Side-chain substitutions in a minibinder directed at YeaP

The target is the probable diguanylate cyclase YeaP from an uncultured Dorea species.

Target sequence: MPNYPDSIQDLEPLSGLYIRKRFLNEVRTFLDQKHPQGWCIVAIDIENFKLFNDWYGQDSGDYLLLEIAAYLRNLHQEDNYITGHFSADDFFICMPDDSHKLRHIYATIYHYIDKLEQDDSFFHPSASIRLKTNL

Starting binder sequence: EEEEEEEELSLRDIIKGIYIVFIASLKDGSRDKPPSVYEAKEEDGELVEEVLEEEDIDDLDDDVKEFVREAIEILKELL

Folding the sequences together gives this model.
Amino acid sequence: MPNYPDSIQDLEPLSGLYIRKRFLNEVRTFLDQKHPQGWCIVAIDIENFKLFNDWYGQDSGDYLLLEIAAYLRNLHQEDNYITGHFSADDFFICMPDDSHKLRHIYATIYHYIDKLEQDDSFFHPSASIRLKTNL
Amino acid sequence: EEEEEEEELSLRDIIKGIYIVFIASLKDGSRDKPPSVYEAKEEDGELVEEVLEEEDIDDLDDDVKEFVREAIEILKELL
């Protein structure tokens, strides 16, 4: 299969992760090879991310995405996972089918969310965000 | 007159979850079950995985449904 050099157009502008087309090509090529273990595709979406941006501002949302993206880039560099970022809050990973590794990814992403909530310098919600949701 | 209690929204109340769909692709075909769409959630420090059936997917909000549909399309392209 011909090798294409990495180029900026194959990368998502914010995160530097693979766009959808490049991610799929890399995964297809990888899975066509023989490997000693099973692999899975992990798709990550941040539910209510648009609401979060509306309440805390786009800068806070971009920070969360950048933290997640940096983590995924490290997985690619250190563990040779294939990682992609297809839209604002949709991330994809091709990784070993390993429940311990999946649990670690889940816990790490939630750790970033918890850190943002505890960091008052990035979270200045208006009083309206703290309104009672029912009567 | 004021309400007796106010319920404050936390970040986790706003971001209700990270929707993790994972699809196992077994190289040697050792699994007895086909790949499925799973939702992963944390309960008491444990990752709990539940299968999303087609009927459950159809009931999701449009944005989440589109995301799940894209994950299924990726599975179709790879398997």

All structures and binding effects described here are computed predictions rather than measurements.

The first mutant carries Leu75Val in the binder's third helix, where leucine makes no steady contact with the target. When it is introduced into the starting design, predicted binding improves. Val75 packs against target Ile41, while binder Asp61 leaves the like-charged target Glu47 and binder Glu70 loses its salt bridge to target Arg20. The shorter side chain may let the helix settle more comfortably. This mutant becomes the current lead.

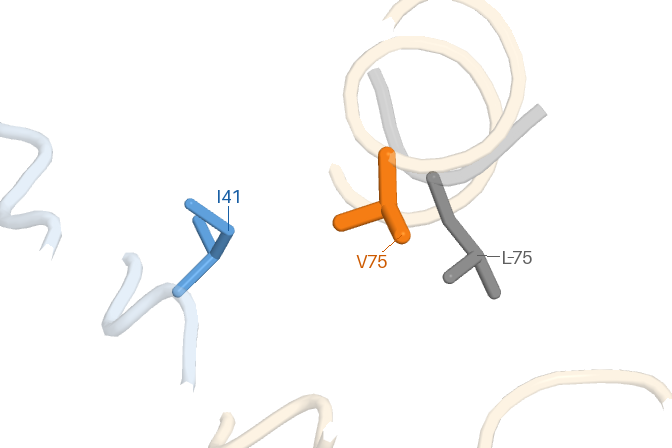
Leu75Val beside target Ile41, with the old side chain in gray, the new one in orange and target residues in blue. The close-ups each come from a single predicted structure, whose polar contacts are dashed; the description keeps to bonds found in a majority of the models.

The next mutant combines Glu2Lys, Leu11Met and Ala71Tyr. Loop residue Glu2 has no steady partner, Leu11 in the first helix lies against target Phe52, Tyr56, Leu116, Glu117 and Phe123, and Ala71 in the third rests on target Phe92. Its modelled binding underperforms the current lead. Met11 loses Phe123 and a backbone hydrogen bond to Glu117. Tyr71 trades Phe92 for target Ile41, which binder Val75 no longer reaches, suggesting crowding.

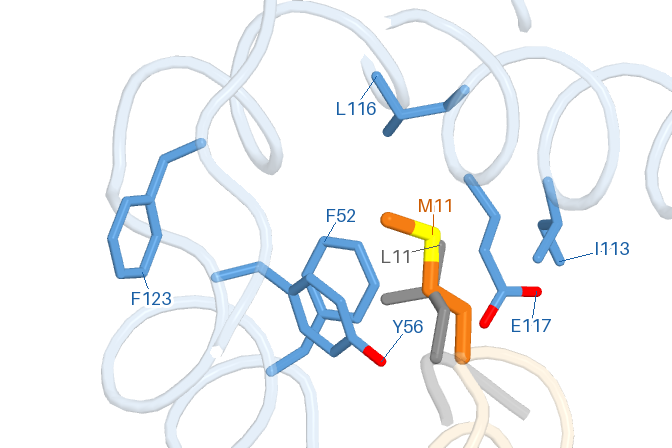
Leu11Met among target Phe52, Tyr56, Leu116, Glu117 and Phe123.

Leu11Met is then made alone, at the same largely hydrophobic patch. The predicted grip is no tighter or looser than before. Methionine misses target Phe123 but keeps the other packing and the hydrogen bond, so it seems an adequate stand-in. The current lead is retained.

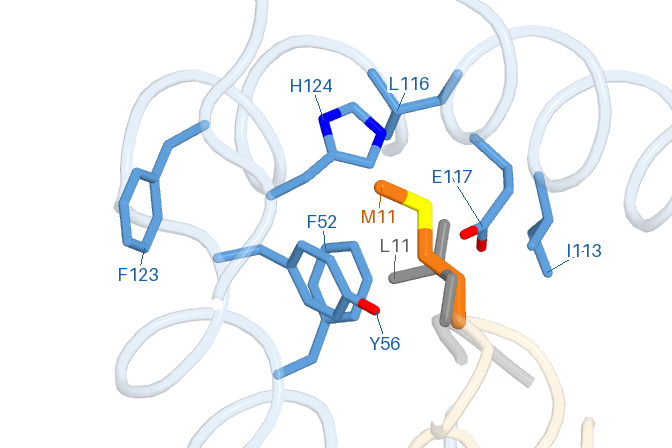
Leu11Met with target Phe52, Tyr56, Leu116 and Glu117.

Glu2Lys alone reverses a charge that has no steady partner. In silico, affinity is on par with the current lead, which stays. Lys2 only grazes target Asn134. Since this substitution and Leu11Met are each tolerated, Ala71Tyr is the likeliest cause of the triple mutant's decline.

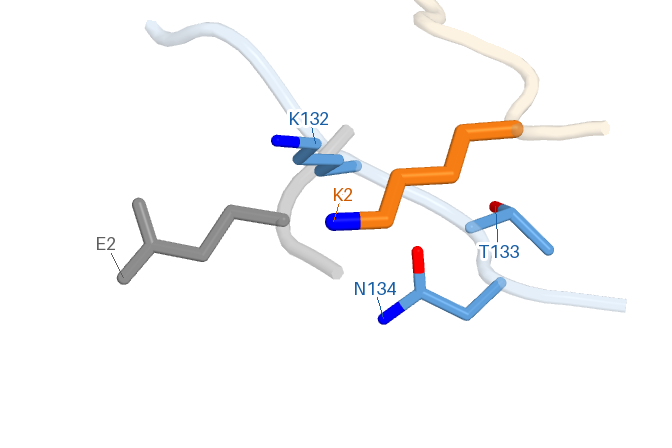
Glu2Lys near target Lys132, Thr133 and Asn134, with the old binder overlaid on the new pose.

Lys27Trp replaces another loop residue lacking a steady contact. If it is introduced, binding is expected to stay about the same. The pose shifts and binder Arg12 loses its salt bridge to target Asp114, but tryptophan finds no lasting partner and is not kept.

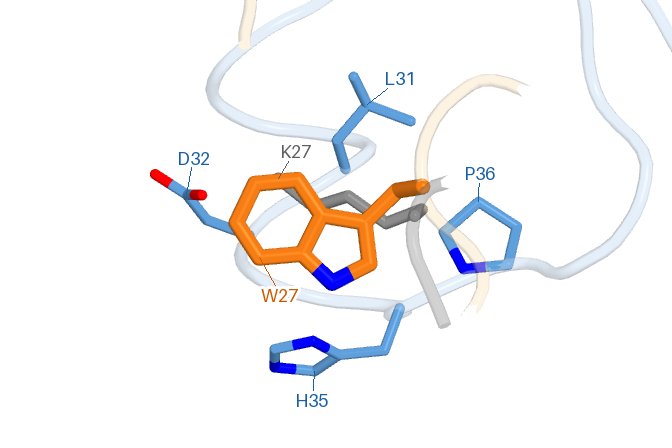
Lys27Trp near target Leu31, Asp32, His35 and Pro36.

Ile15Lys and Ile18Arg put charges in the loop before the binder's first strand. Ile15 contacts target Ile46, Phe52 and Leu64, and Ile18 contacts target Ile109, Tyr110 and Ile113. When both are introduced, predicted binding holds steady. In a shifted pose, Lys15 meets target Ile113 and Glu117, Arg18 forms a backbone hydrogen bond with target Glu47, and binder Tyr19 moves onto Tyr110. These contacts may offset the lost packing. Neither substitution is adopted.

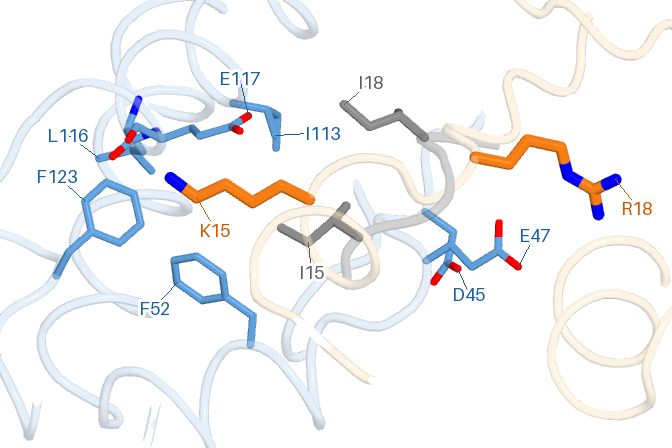
Ile15Lys and Ile18Arg with target Glu47, Phe52, Ile113 and Glu117.

Ile18Lys, Tyr19Met, Ala24Phe and Ile74Val are made together. Ile18 covers the target's Ile109, Tyr110 and Ile113. In the first strand, Tyr19 pairs with the backbone of target Asp45 and Ala24 skims target Trp39 and Cys40, while helical Ile74 packs on target Phe86 and Phe92. This mutant's computed binding outperforms the current lead, and all four are carried forward.

Lys18 now pairs with the backbone of target Glu47, and Met19 takes over the hydrophobic patch, also reaching target Ile44 and Tyr106. Phe24 both packs and pairs with target Ile41, while Val74 keeps the isoleucine's partners. The strand appears to have slid by one residue, bringing suitable side chains onto nonpolar surface, although no single substitution can be credited.

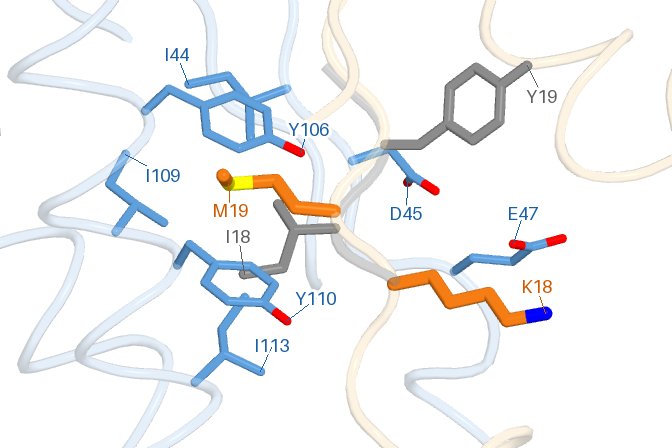
Tyr19Met and Ile18Lys with target Glu47, Tyr106, Ile109, Tyr110 and Ile113, the old binder overlaid on the new pose.

Lys41Glu alters a second-strand residue that only brushes target Tyr106. The predicted grip is looser than before. Glu41 has no steady contact, and binder Ile14 loses a backbone hydrogen bond to target Asn48. These small changes do not clearly explain the decline.

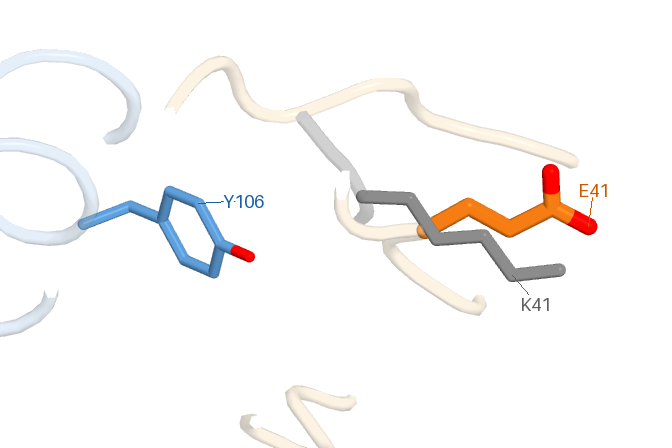
Lys41Glu beside target Tyr106.

Glu8Ser and Phe24Glu replace a loop glutamate that salt-bridges target Arg130 and touches Lys132, and the phenylalanine seated on target Ile41. In silico, affinity falls far below that of the current lead. Neither new residue holds a contact, and the pose shifts. A carboxylate is a poor partner for isoleucine, so position 24 is a plausible cause, though both sets of contacts vanish together.

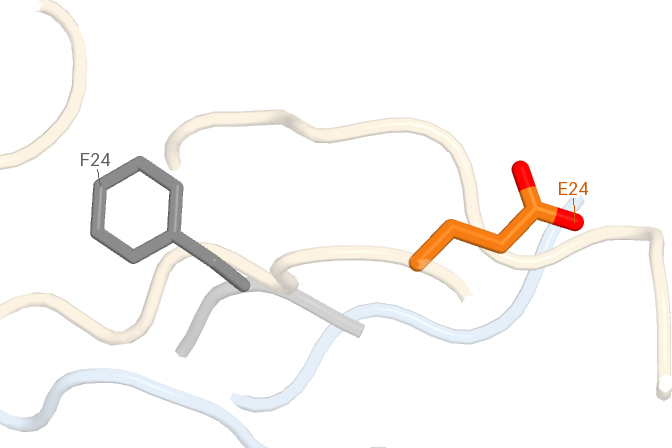
Phe24Glu, with the old binder overlaid on the new pose and no target residue near enough to draw.

Another mutant joins Glu8Trp, Phe24Arg, Glu42Val and Val74Ile. Glu8 and Phe24 have the partners just described, second-strand Glu42 grazes target Tyr106 and Tyr110, and Val74 rests on target Phe86 and Phe92. If all four are introduced, binding is expected to weaken. The pose moves, leaving Trp8, Arg24 and Ile74 with only glancing contacts. Val42 packs on target Arg103 and Tyr106, but this apparently cannot make up for the losses, which again include Ile41.

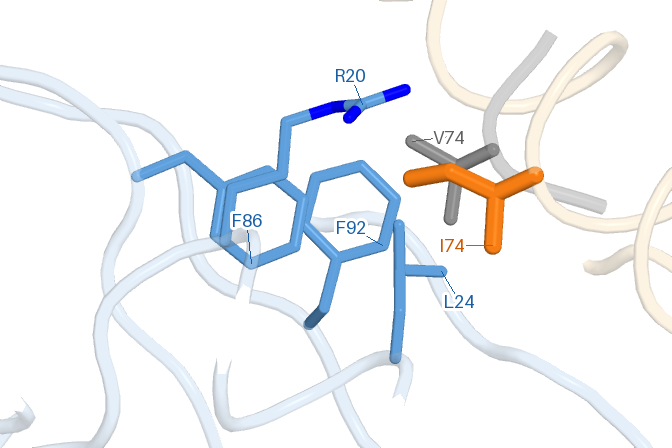
Val74Ile with target Arg20, Leu24, Phe86 and Phe92.

Glu8Lys, which reverses the charge facing target Arg130, is paired with Gly29Arg at a loop position without steady contacts. When they are introduced, predicted binding holds steady, and the current lead remains. Lys8 has no partner and Arg29 barely reaches target Leu31. The Glu8 salt bridge thus seems dispensable, which points more strongly to position 24 in the two preceding mutants.

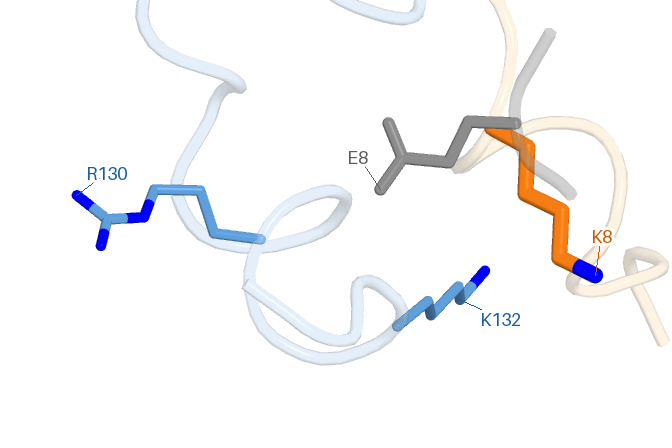
Glu8Lys near target Arg130 and Lys132.

Phe24Trp enlarges the ring on target Ile41, and the accompanying Arg31Gln changes a loop residue with no steady contact. Modelled binding underperforms the current lead. Gln31 likewise has no partner, while Trp24 keeps the backbone pairing but loses the packing on Ile41. The indole may be too large to seat there, although its effect is not isolated.

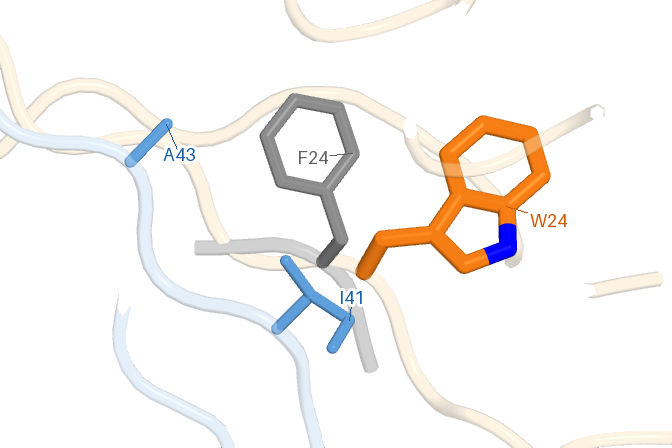
Phe24Trp beside target Ile41 and Ala43.

Leu11Lys, Ile14Val, Phe67Ile and Val74Tyr span two binder helices. Leu11 now only skims target Leu51, and Ile14 contacts target Asn48 and Leu51. Phe67 covers target Ala43, Ile44, Asp45, Asp90 and Phe92, and Val74 sits on target Phe86 and Phe92. The predicted grip is much looser than before.

In the shifted pose, Lys11 and Val14 find aromatic partners, but Ile67 retains only Phe92, and Tyr74 leaves both phenylalanines to hydrogen-bond with the backbone of target Arg28. Binder Ala71 also loses Phe92, and binder Glu77 its salt bridge to target Arg20. An unseated third helix is the likely explanation.

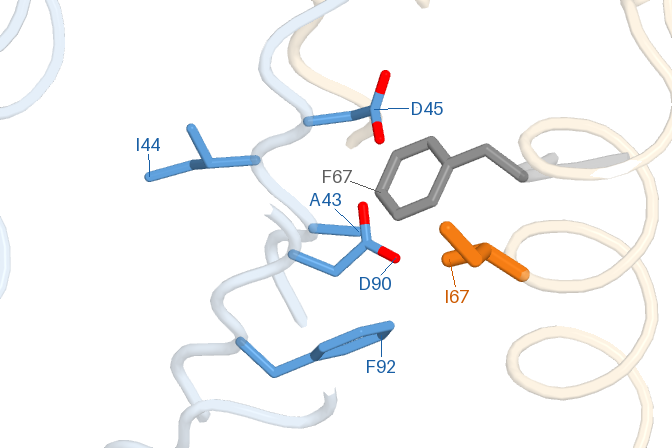
Phe67Ile with target Ala43, Ile44, Asp45, Asp90 and Phe92.

Ile20Asn and Glu42Met alter the first and second strands. Ile20 pairs with the backbone of target Asp45 and lies against Glu47, while Glu42 barely meets target Tyr106 and Tyr110. In silico, affinity improves, and this mutant becomes the current lead. Asn20 keeps the pairing and adds a hydrogen bond to Asp45. Met42 packs on target Arg103, Tyr106 and Ala107, and binder Gly45 gains a backbone hydrogen bond to Arg103. An amide beside acids and a nonpolar chain against a helix face both seem better matched, and either may account for the gain.

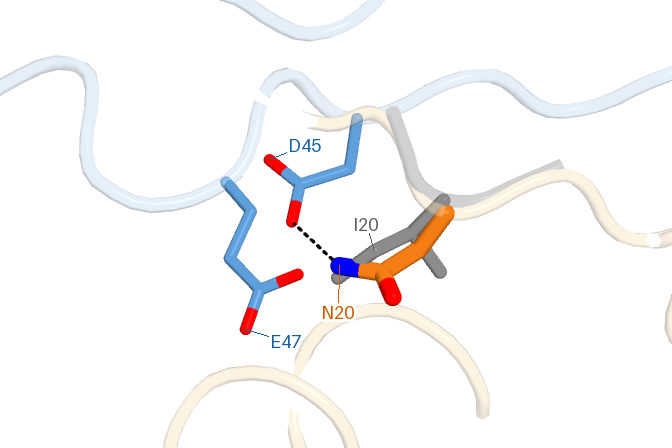
Ile20Asn beside target Asp45 and Glu47.

Arg12Lys, Lys16Asp and Phe67Tyr come next. Arg12 salt-bridges target Asp120, both it and Lys16 touch target Glu117, and Phe67 occupies its broad patch. If these are introduced, binding is expected to weaken. Lys12 loses the bridge, Asp16 makes no steady contact, and Tyr67 keeps only target Asp45 and Asp90. Less positive charge beside acidic residues and poorer ring packing could both contribute.

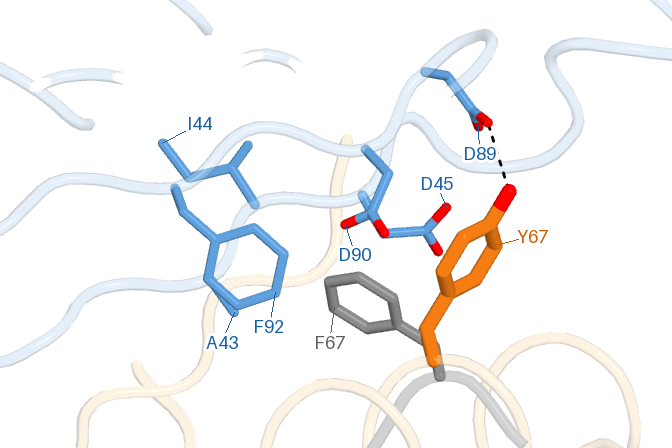
Phe67Tyr with target Ala43, Ile44, Asp45, Asp90 and Phe92.

Ile15Gly, Ser25Pro and Lys41Met form another set. Ile15 now packs on target Leu51, Trp55 and Tyr56, first-strand Ser25 hydrogen-bonds to target Asp97, and Lys41 brushes target Tyr106. When they are introduced, predicted binding improves, and all three enter the current lead. The contacts do not explain this, since Gly15 has none and Pro25 and Met41 only graze the target. Glycine may relax the loop, or proline may steady the end of the strand.

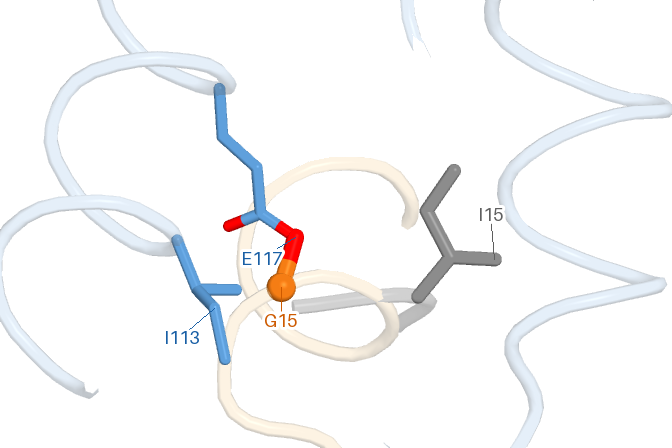
Ile15Gly near target Ile113 and Glu117, with the old binder overlaid on the new pose.

Glu4Ser and Glu5Ser, at loop positions without steady contacts, are combined with Met19Phe and Ile23Arg. Met19 lies on target Tyr106, Ile109, Tyr110 and Ile113, and first-strand Ile23 on target Cys40 and Leu102. Computed binding parallels the current lead, which is retained. The serines stay unengaged, Phe19 covers the same patch, and Arg23 preserves the packing, presumably through its aliphatic stem. Its new salt bridge to target Asp97 brings no evident benefit.

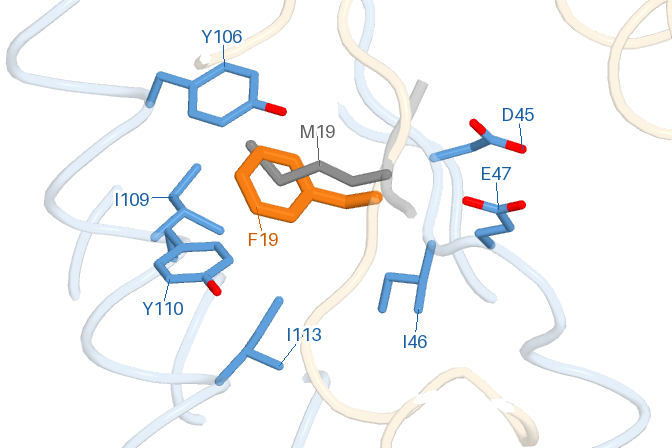
Met19Phe with target Tyr106, Ile109, Tyr110 and Ile113.

Glu1Ser, Lys27Asp and Ala40Val change an unengaged terminus, a loop residue skimming target Gln37 and a second-strand residue skimming target Tyr106. The predicted grip is no tighter or looser than before, and none is kept. Asp27 packs on Gln37 and hydrogen-bonds to the backbone of target Gly38, and Val40 packs on Tyr106. Binder Leu26 loses target Pro36, however, so gains and losses may cancel.

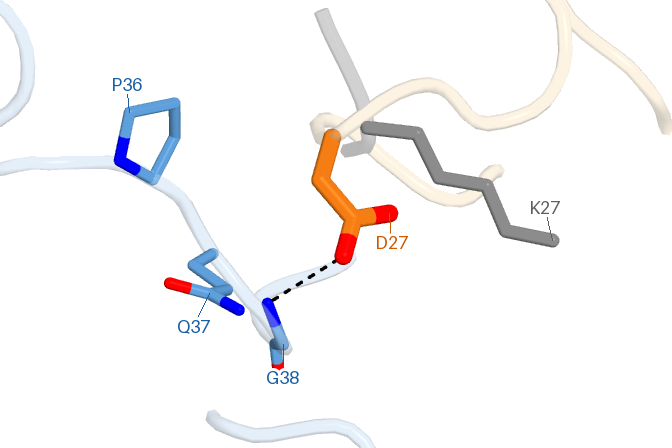
Lys27Asp with target Pro36, Gln37 and Gly38.

Ile23Met and Arg31Lys replace the residue on target Cys40 and Leu102 and a loop residue without a steady partner. In silico, affinity is on par with the current lead. Met23 keeps both contacts and Lys31 makes none, as might be expected of conservative substitutions.

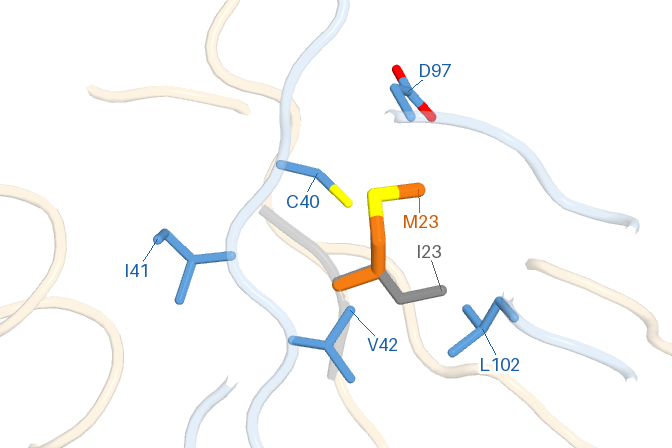
Ile23Met with target Cys40, Asp97 and Leu102.

The best design overall is therefore the lead completed by Ile15Gly, Ser25Pro and Lys41Met. It also carries Ile18Lys, Tyr19Met, Ile20Asn, Ala24Phe, Glu42Met, Ile74Val and Leu75Val. Its interface is confidently modelled, and its predicted binding is far better than that of the starting design.

Final binder sequence: EEEEEEEELSLRDIGKGKMNVFIFPLKDGSRDKPPSVYEAMMEDGELVEEVLEEEDIDDLDDDVKEFVREAIEVVKELL

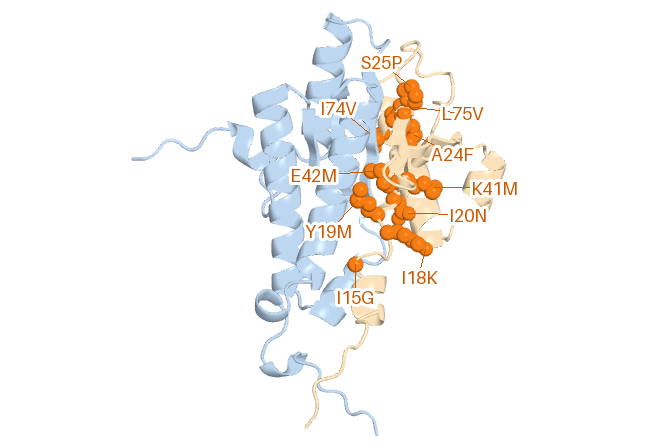
The final complex, with the target pale blue, the binder pale orange and side chains that differ from the start as orange spheres.

Against this target, the predictions favor a binder strand whose backbone, at positions 18, 20, 22, 24 and 26, pairs along target residues Trp39 to Glu47. The preferred side chains are methionine or phenylalanine at 19 for the patch around target Tyr110, asparagine at 20 beside target Asp45, and phenylalanine at 24 on target Ile41. Position 23 accepts isoleucine, methionine or arginine. Binder Met42 and Leu47 supply nonpolar packing against target Arg103 and Tyr106. In the third helix, the models favor Phe67 and compact residues at 71, 74 and 75 over target Phe86, Phe92 and Ile41, with binder Glu77 bridging to target Arg20 and binder Leu78 packing nearby.

The predictions disfavor glutamate at binder position 41. They also argue against charge or tryptophan at 24, isoleucine or tyrosine at 67, and tyrosine at 71 or 74, although these appear only in combined mutants. Substitutions in the acidic N-terminal tail bring no evident predicted gain.